# Side-chain swaps in a minibinder for a cyanobacterial kinase

The target is a serine/threonine kinase from Cyanophyceae, possibly just one domain of it.

Target sequence: MSLQREVELKSDAGMDYSKLRDLLKAGKWKEADEETLRVMLAVAKREKEGYLTVEDIDNFPCADLRTIDQLWIKYSDGRFGFSVQKRIYQSLGGTGEYSEKIWEKFGDKVGWRKGSERLLYWMYYSENNITFDKYKAPEGHLPWYYEHLFRGSYWRVSCWVSFGLWCFLSRGDL

Starting binder, 64 residues: KMSFKEFFKKVKEFMKKNPNISLEEFEEFLKKVQKVVRENGYSVKDIKELLRALEEFDKKIKAQ

The two are predicted to dock like this:
């Protein structure tokens, strides 16, 4: 057995990542994406709310964050993961200042946005518009479901999602 | 461009003046907040401070 084939499943929260690993290994991309949202809500203890506060984003355990990201990277041959998404945002000119224009380019680049600029819709792509296929989907396309964590109680106003996503992807441990 | 300090002061003043705001009115306010953030390029630290204040206000208006 090669140690280079395994991601160490570390968790500060006591979460069991074997289901996520097995789904990713099997290429069950939609189920792995759904499992990613589930485990993140459970780790943050936000299952009832269905979203994370800014404090929850800041306090999300590093070991859990890295385990999830490393699993996505490994089984997607480097195409998917939070750190892949962060790298794409940075390559588009992302800086330490918020820029809606760059977030729109990010959405286009990762395939979460098509053309129309409406406040309500570019971050609300239905799962019918998400490609759960490693080879057909653009780089950084998955995970996608976790953007629901940033909708808060104001899910009808897309600015909430953009701000939360930026706070999340700005974490220094990604 | 409006400094984050000036902007955040206006946000807090609005929330103090409107403790019984309807959900629809709050949604319209949030659209205005987004527009200002888009136009002014605030830091991640500033956006976190803004979000914390809006989250606290949301709790307050929903507890009524």
């Amino acid at each position: 057995m090669s140690l280079q084939r395994e991601v160490e499943l570390k968790s500060d929260a006591g979460m069991d990542y074997s289901k996520l690993r097995d789904l990713l290994k099997a290429g069950k991309w939609k189920e792995a994406d759904e499992e990613t949202l589930r485990v993140m809500l459970a780790v943050a203890k936000r299952e009832k709310e269905g979203y994370l506060t800014v404090e929850d984003i800041d306090n999300f355990p590093c070991a859990d964050l890295r385990t999830i990201d490393q699993l996505w990277i490994k089984y997607s041959d480097g195409r998917f993961g939070f750190s892949v998404q962060k790298r794409i945002y940075q390559s588009l000119g992302g800086t330490g200042e918020y820029s809606e224009k760059i977030w729109e380019k990010f959405g286009d680049k990762v395939g979460w946005r098509k053309g129309s600029e409406r406040l309500l819709y570019w971050m609300y792509y239905s799962e019918n518009n998400i490609t759960f296929d490693k080879y057909k989907a653009p780089e950084g396309h998955l995970p996608w479901y976790y953007e629901h964590l940033f909708r808060g109680s104001y899910w009808r106003v897309s600015c909430w999602v953009s701000f939360g996503l930026w706070c999340f992807l700005s974490r220094g441990d990604l | 461009k409006m400094s984050f300090k000036e902007f955040f002061k206006k946000v807090k003043e609005f929330m103090k003046k409107n403790p019984n705001i309807s959900l629809e009115e709050f949604e319209e306010f949030l659209k205005k907040v987004q527009k200002v953030v888009r136009e002014n390029g605030y830091s991640v630290k500033d956006i976190k401070e803004l979000l914390r204040a809006l989250e606290e206000f949301d709790k307050k208006i929903k507890a009524q």

The target's site combines helical residues, including Val54, Asp58, Glu100, Trp160, Phe163, Trp166 and Cys167, with loop residues such as Tyr98, Tyr154 and Arg156. All structures and binding effects here are computed and have not been tested experimentally.

Each step changes the binder and compares it with the working design, the best version so far.

## Step 1: M15I

Is the M15I variant predicted to bind more tightly or more loosely than the starting design?

More tightly, and it becomes the working design. Neither side chain at this first-helix position steadily touches the target. Elsewhere, binder Gln34 gains a hydrogen bond to target Glu100 and binder Glu55 meets target Trp160, while binder Asp58 loses its bond to target Ser153. The benefit may be indirect.

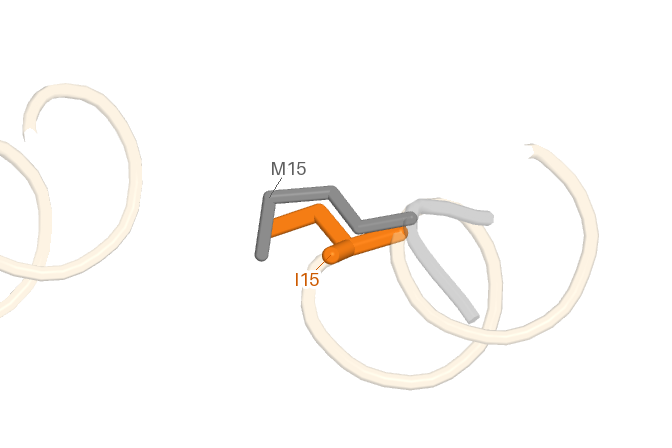
M15I has no target residue close enough to draw; close-ups show old side chains gray, new ones orange and target residues blue. Each close-up shows one of several predicted models, with close polar atoms joined by dashes; the text goes by what most predictions agree on, which may be fewer bonds.

## Step 2: L50Y and L51W

With L50Y and L51W together, is predicted binding stronger or weaker?

Much weaker. In the binder's third helix, Leu50 grazes target Phe163, and Leu51 rests against target Val54 and Phe163. The variant cannot be placed reliably. Two large rings may crowd the interface, but neither can be blamed individually.

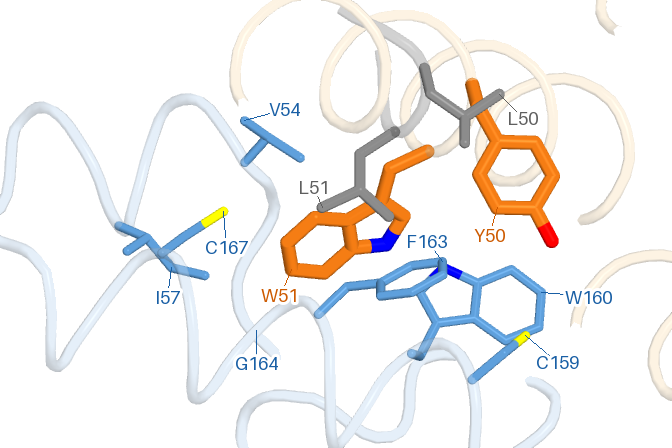
L50Y and L51W, with target Val54, Trp160 and Phe163.

## Step 3: V44L

How does V44L alter the modeled interaction?

It enhances it, and the swap is kept. Both side chains, early in the third helix, lie against target Trp166 and Cys167. The longer leucine probably fills this hydrophobic patch better, although binder Glu55 loses its packing against target Val54.

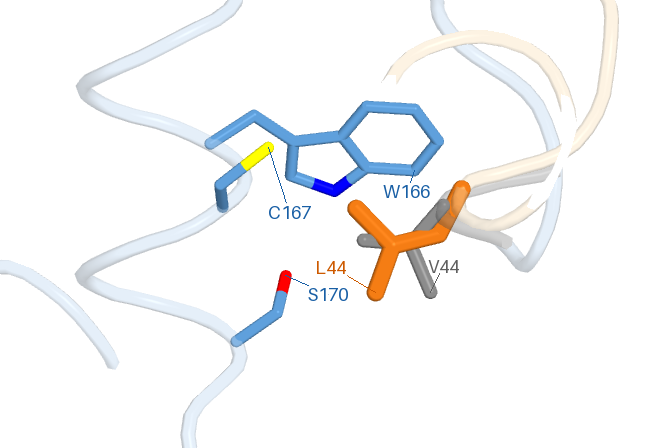
V44L, with target Trp166, Cys167 and Ser170.

## Step 4: L23I

Is L23I worth synthesizing for tighter binding?

Probably not; predicted binding is about the same, so Leu23 stays. Either isomer at this second-helix position gives target Tyr154 a nonpolar surface to rest on.

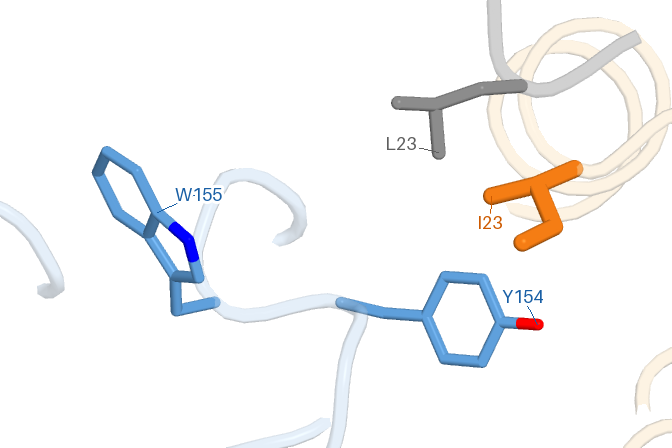
L23I, with target Tyr154 and Trp155.

## Step 5: S43W

Relative to the working design, is S43W predicted to be tighter or looser?

Looser. The binder's loop residue Ser43 only brushes target Gly96, Glu97 and Trp166, whereas tryptophan presses against the first two. Binder Leu44 gains a backbone hydrogen bond to Gly96 and binder Val33 meets target Trp160, but binder Arg38 approaches the like-charged target Arg118. That repulsion, or losing a serine that may cap the third helix, could outweigh the gains.

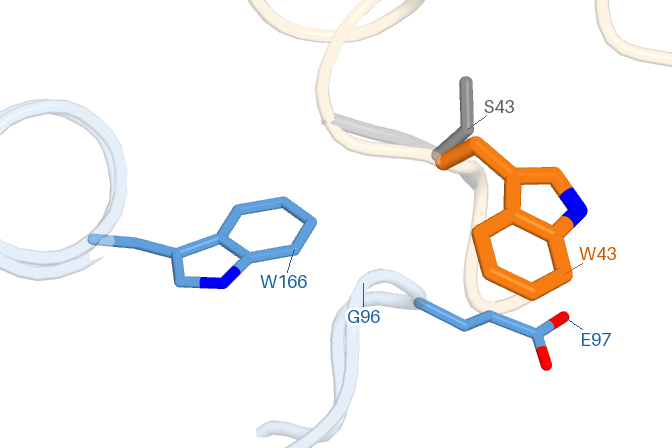
S43W, with target Gly96, Glu97 and Trp166.

## Step 6: L23Y

Which word fits the predicted binding of L23Y: stronger or weaker?

Neither; it is about equal, and the swap is dropped. Tyrosine lies against target Tyr154 just as leucine does, suggesting that this contact tolerates varied shapes.

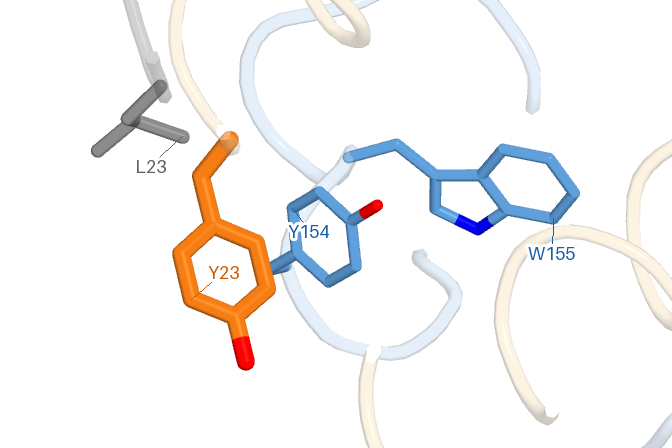
L23Y, with target Tyr154 and Trp155.

## Step 7: L44A

What does L44A do to the modeled interaction?

It greatly diminishes it. Alanine still touches target Trp166 but loses Cys167, and a new backbone hydrogen bond to target Gly96 does not compensate. With leucine also beating valine, this patch appears to reward hydrophobic reach.

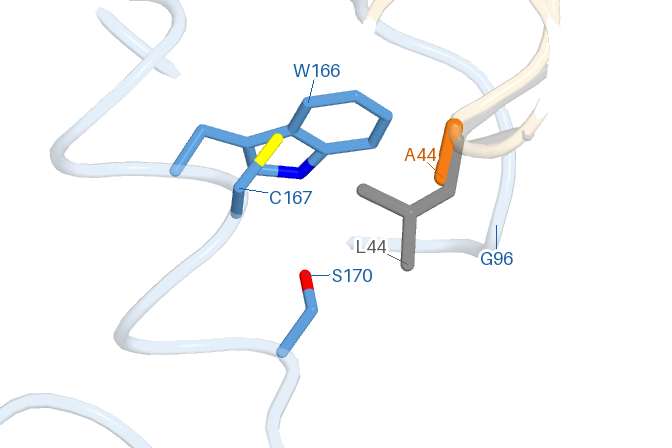
L44A, with target Gly96, Trp166 and Cys167.

## Step 8: R38M

Would R38M be worth making to tighten binding?

Probably not; computed binding hardly moves. Arg38, in the second helix, both lies against target Glu100 and forms a salt bridge with it. Methionine keeps only the packing, so the charge pair seems dispensable.

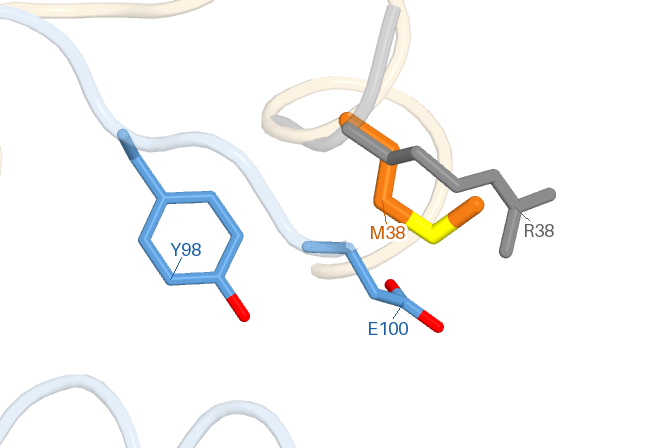
R38M, with target Tyr98 and Glu100.

## Step 9: L51I

Is L51I expected to be a tighter or a looser binder than the working design?

Far looser. Both isomers touch target Val54, Trp160 and Phe163, so the contacts do not explain the drop. Isoleucine branches next to the backbone, which may suit this space, or the helix itself, poorly.

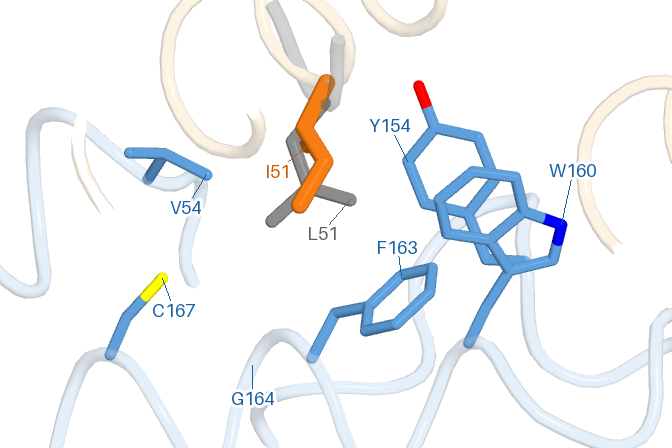
L51I, with target Val54, Trp160 and Phe163.

## Step 10: Q34W

Does Q34W make predicted binding stronger or weaker?

Weaker. From the second helix, Gln34 hydrogen-bonds to target Ser158 and nestles against Cys159. Tryptophan trades both for contact with target Phe163, suggesting that a slim polar side chain fits better here.

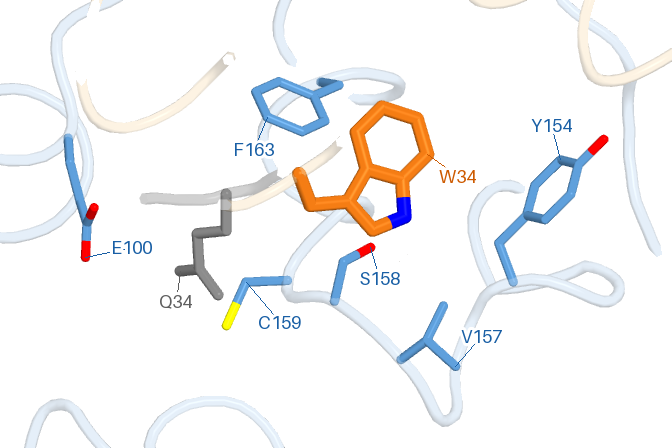
Q34W, with target Ser158, Cys159 and Phe163.

## Step 11: R52Q

How does R52Q change the computed interaction?

It diminishes it. Both residues at this third-helix position touch target Val54, which leaves the loss unexplained. Charge may matter: in the starting model, Arg52 forms salt bridges with target Glu55 and Asp58, though these are not evident in the working design.

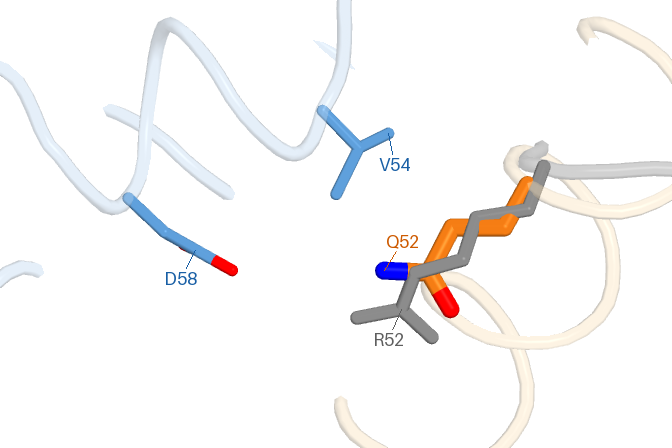
R52Q, with target Val54 and Asp58.

## Step 12: E27L

If tighter binding is the goal, does E27L merit synthesis?

Probably not; predicted binding looks unchanged. Glu27, in the second helix, forms a salt bridge with target Arg156, while leucine merely grazes target Tyr154. The bridge may be worth little, or a new contact between binder Val33 and target Trp160 may offset its loss.

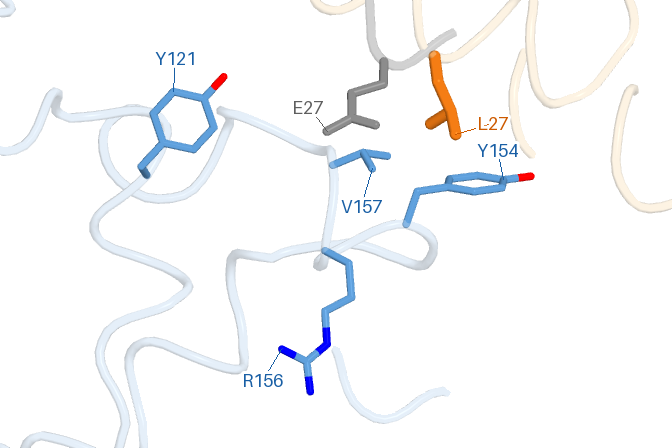
E27L, with target Tyr154, Arg156 and Val157.

## Step 13: R38E

Compared with the working design, is R38E modeled as tighter or looser?

Neither, so Arg38 stays. Glutamate still lies against target Glu100, but like charges now replace the salt bridge. Since positive, neutral and negative residues fare alike, charge here seems unimportant, perhaps because water screens it.

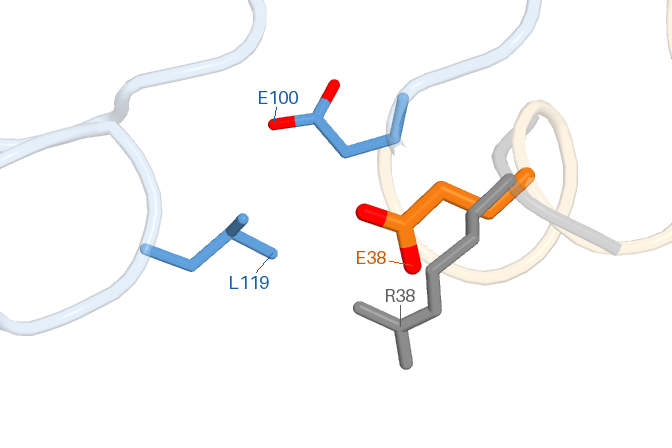
R38E, with target Glu100 and Leu119.

## Step 14: E27D

Is binding with E27D expected to be stronger or weaker?

About equal, and Glu27 remains. The shorter aspartate preserves the salt bridge to target Arg156. Binder Leu23 loses contact with target Tyr154, at no apparent cost.

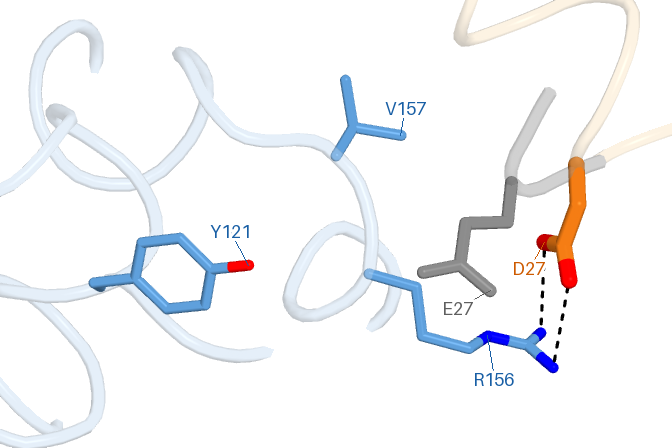
E27D, with target Tyr121, Arg156 and Val157.

## Step 15: K1R

What effect does K1R have on the predicted interaction?

Essentially none, and it is not kept. The swap preserves the positive charge at the binder's N-terminus, where neither residue makes lasting contact with the target.

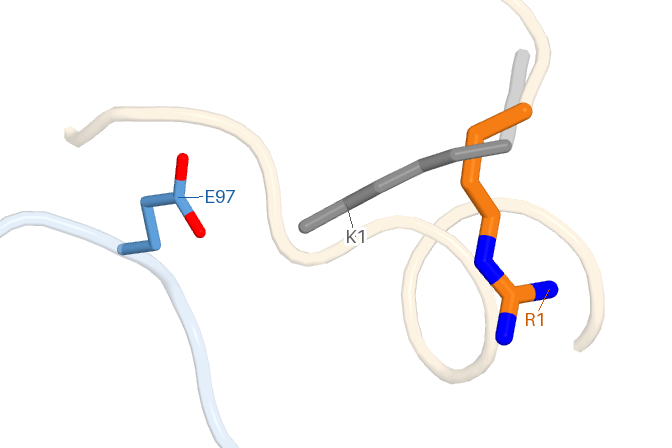
K1R, with target Glu97.

## Step 16: Q34N and L51F

Is a variant with Q34N and L51F worth making for tighter binding?

No, it is predicted to bind far worse. Asn34 keeps target Cys159 but loses the hydrogen bond to Ser158. Phe51 keeps target Val54 and Phe163 but loses Trp160. Among other shifts, binder Val37 leaves target Tyr98. Either the shortened amide or the rigid ring could be responsible.

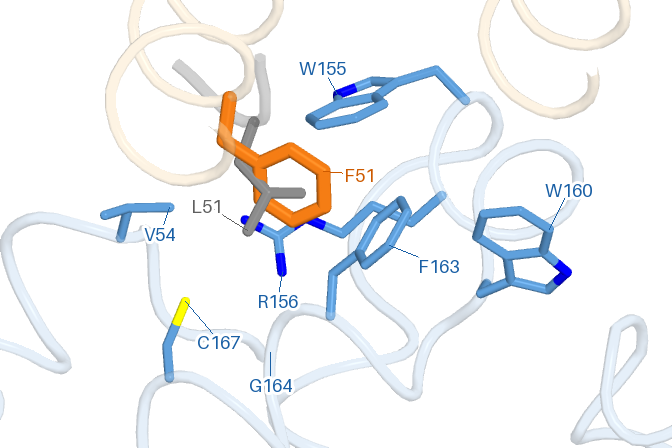
L51F, with target Val54, Trp160 and Phe163.

## Step 17: I61L

Does the I61L variant come out tighter or looser in the prediction?

Neither, so Ile61 stays. Near the end of the third helix, neither isomer steadily touches the target, which fits the lack of effect.

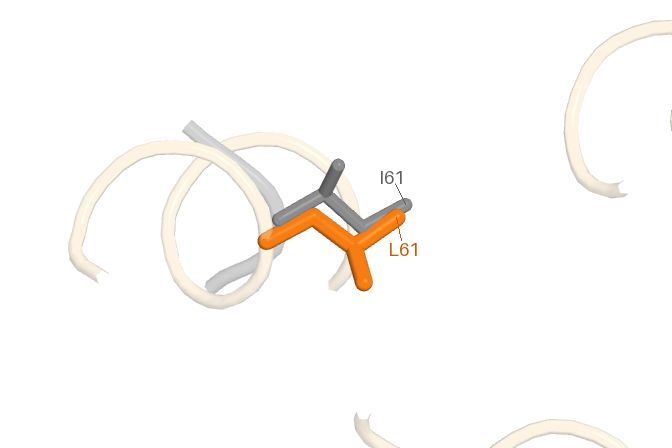
I61L, with the old binder laid onto the new pose and no target residue close enough to draw.

## Step 18: L51Y

Stronger or weaker: which describes predicted binding with L51Y?

Much weaker. Leucine sits among target Val54, Trp160 and Phe163, whereas the tyrosine variant has no dependable modeled position. This single swap supports the inference that the space resists aromatic rings, and burying a hydroxyl could add to the cost.

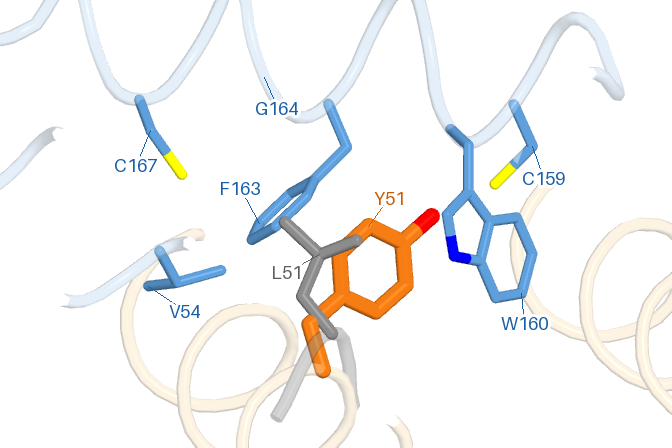
L51Y, with target Val54, Trp160 and Phe163.

## Step 19: L51M and L54V

How do L51M and L54V together alter the modeled interaction?

They enhance it, and both are kept. Met51 retains target Val54 and Phe163, giving up Trp160 but reaching Cys167. The binder's own Val54, also in the third helix, keeps leucine's contact with target Trp160 and adds Tyr154. Binder Glu27 and Gln34 gain packing against target Arg156 and Val157, respectively. A flexible methionine and a smaller neighbor may let the surfaces settle together, but neither swap can be credited alone.

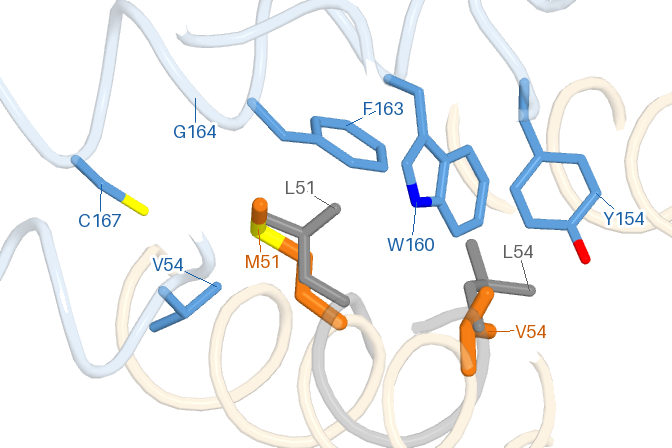
L51M and L54V, with target Val54, Tyr154, Trp160, Phe163 and Cys167.

## What this target wants from a binder

The best design carries M15I, V44L, L51M and L54V. It is predicted to bind far better than the start, with a confidently modeled interface.

Final sequence: KMSFKEFFKKVKEFIKKNPNISLEEFEEFLKKVQKVVRENGYSLKDIKELMRAVEEFDKKIKAQ

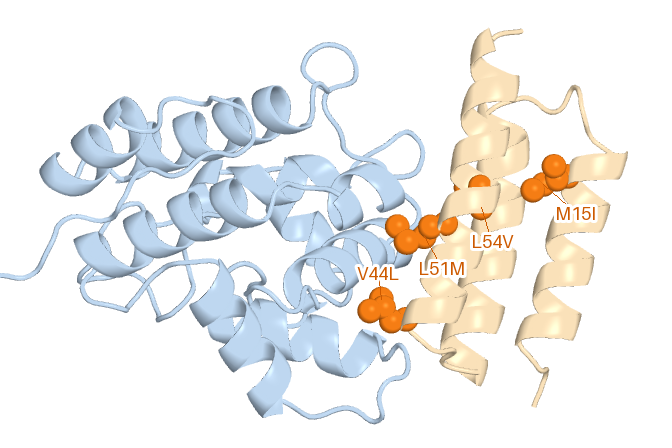
The final complex, with the target pale blue, the binder pale orange and the side chains that differ from the start as orange spheres.

The predictions favor a closely fitted hydrophobic center. Binder position 44 needs leucine's reach toward target Trp166 and Cys167. Position 51, facing target Val54 and Phe163, does well with leucine, and better with methionine paired with valine at binder position 54. Binder Phe26, Leu30, Val37 and Ile47 also cover the target's aromatic residues, though their importance is untested.

Around that center, the models favor keeping binder Gln34, which hydrogen-bonds to target Ser158, and Arg52, which pairs with target Asp58 in the final structure. Binder Ile15 seems to help from outside the interface. Positions 1, 23, 27, 38 and 61 tolerate the swaps tried, and the salt bridges at 27 and 38 offer no clear advantage.

The predictions argue against alanine at binder position 44, isoleucine or aromatic rings at 51, tryptophan at 34 or 43, and glutamine at 52.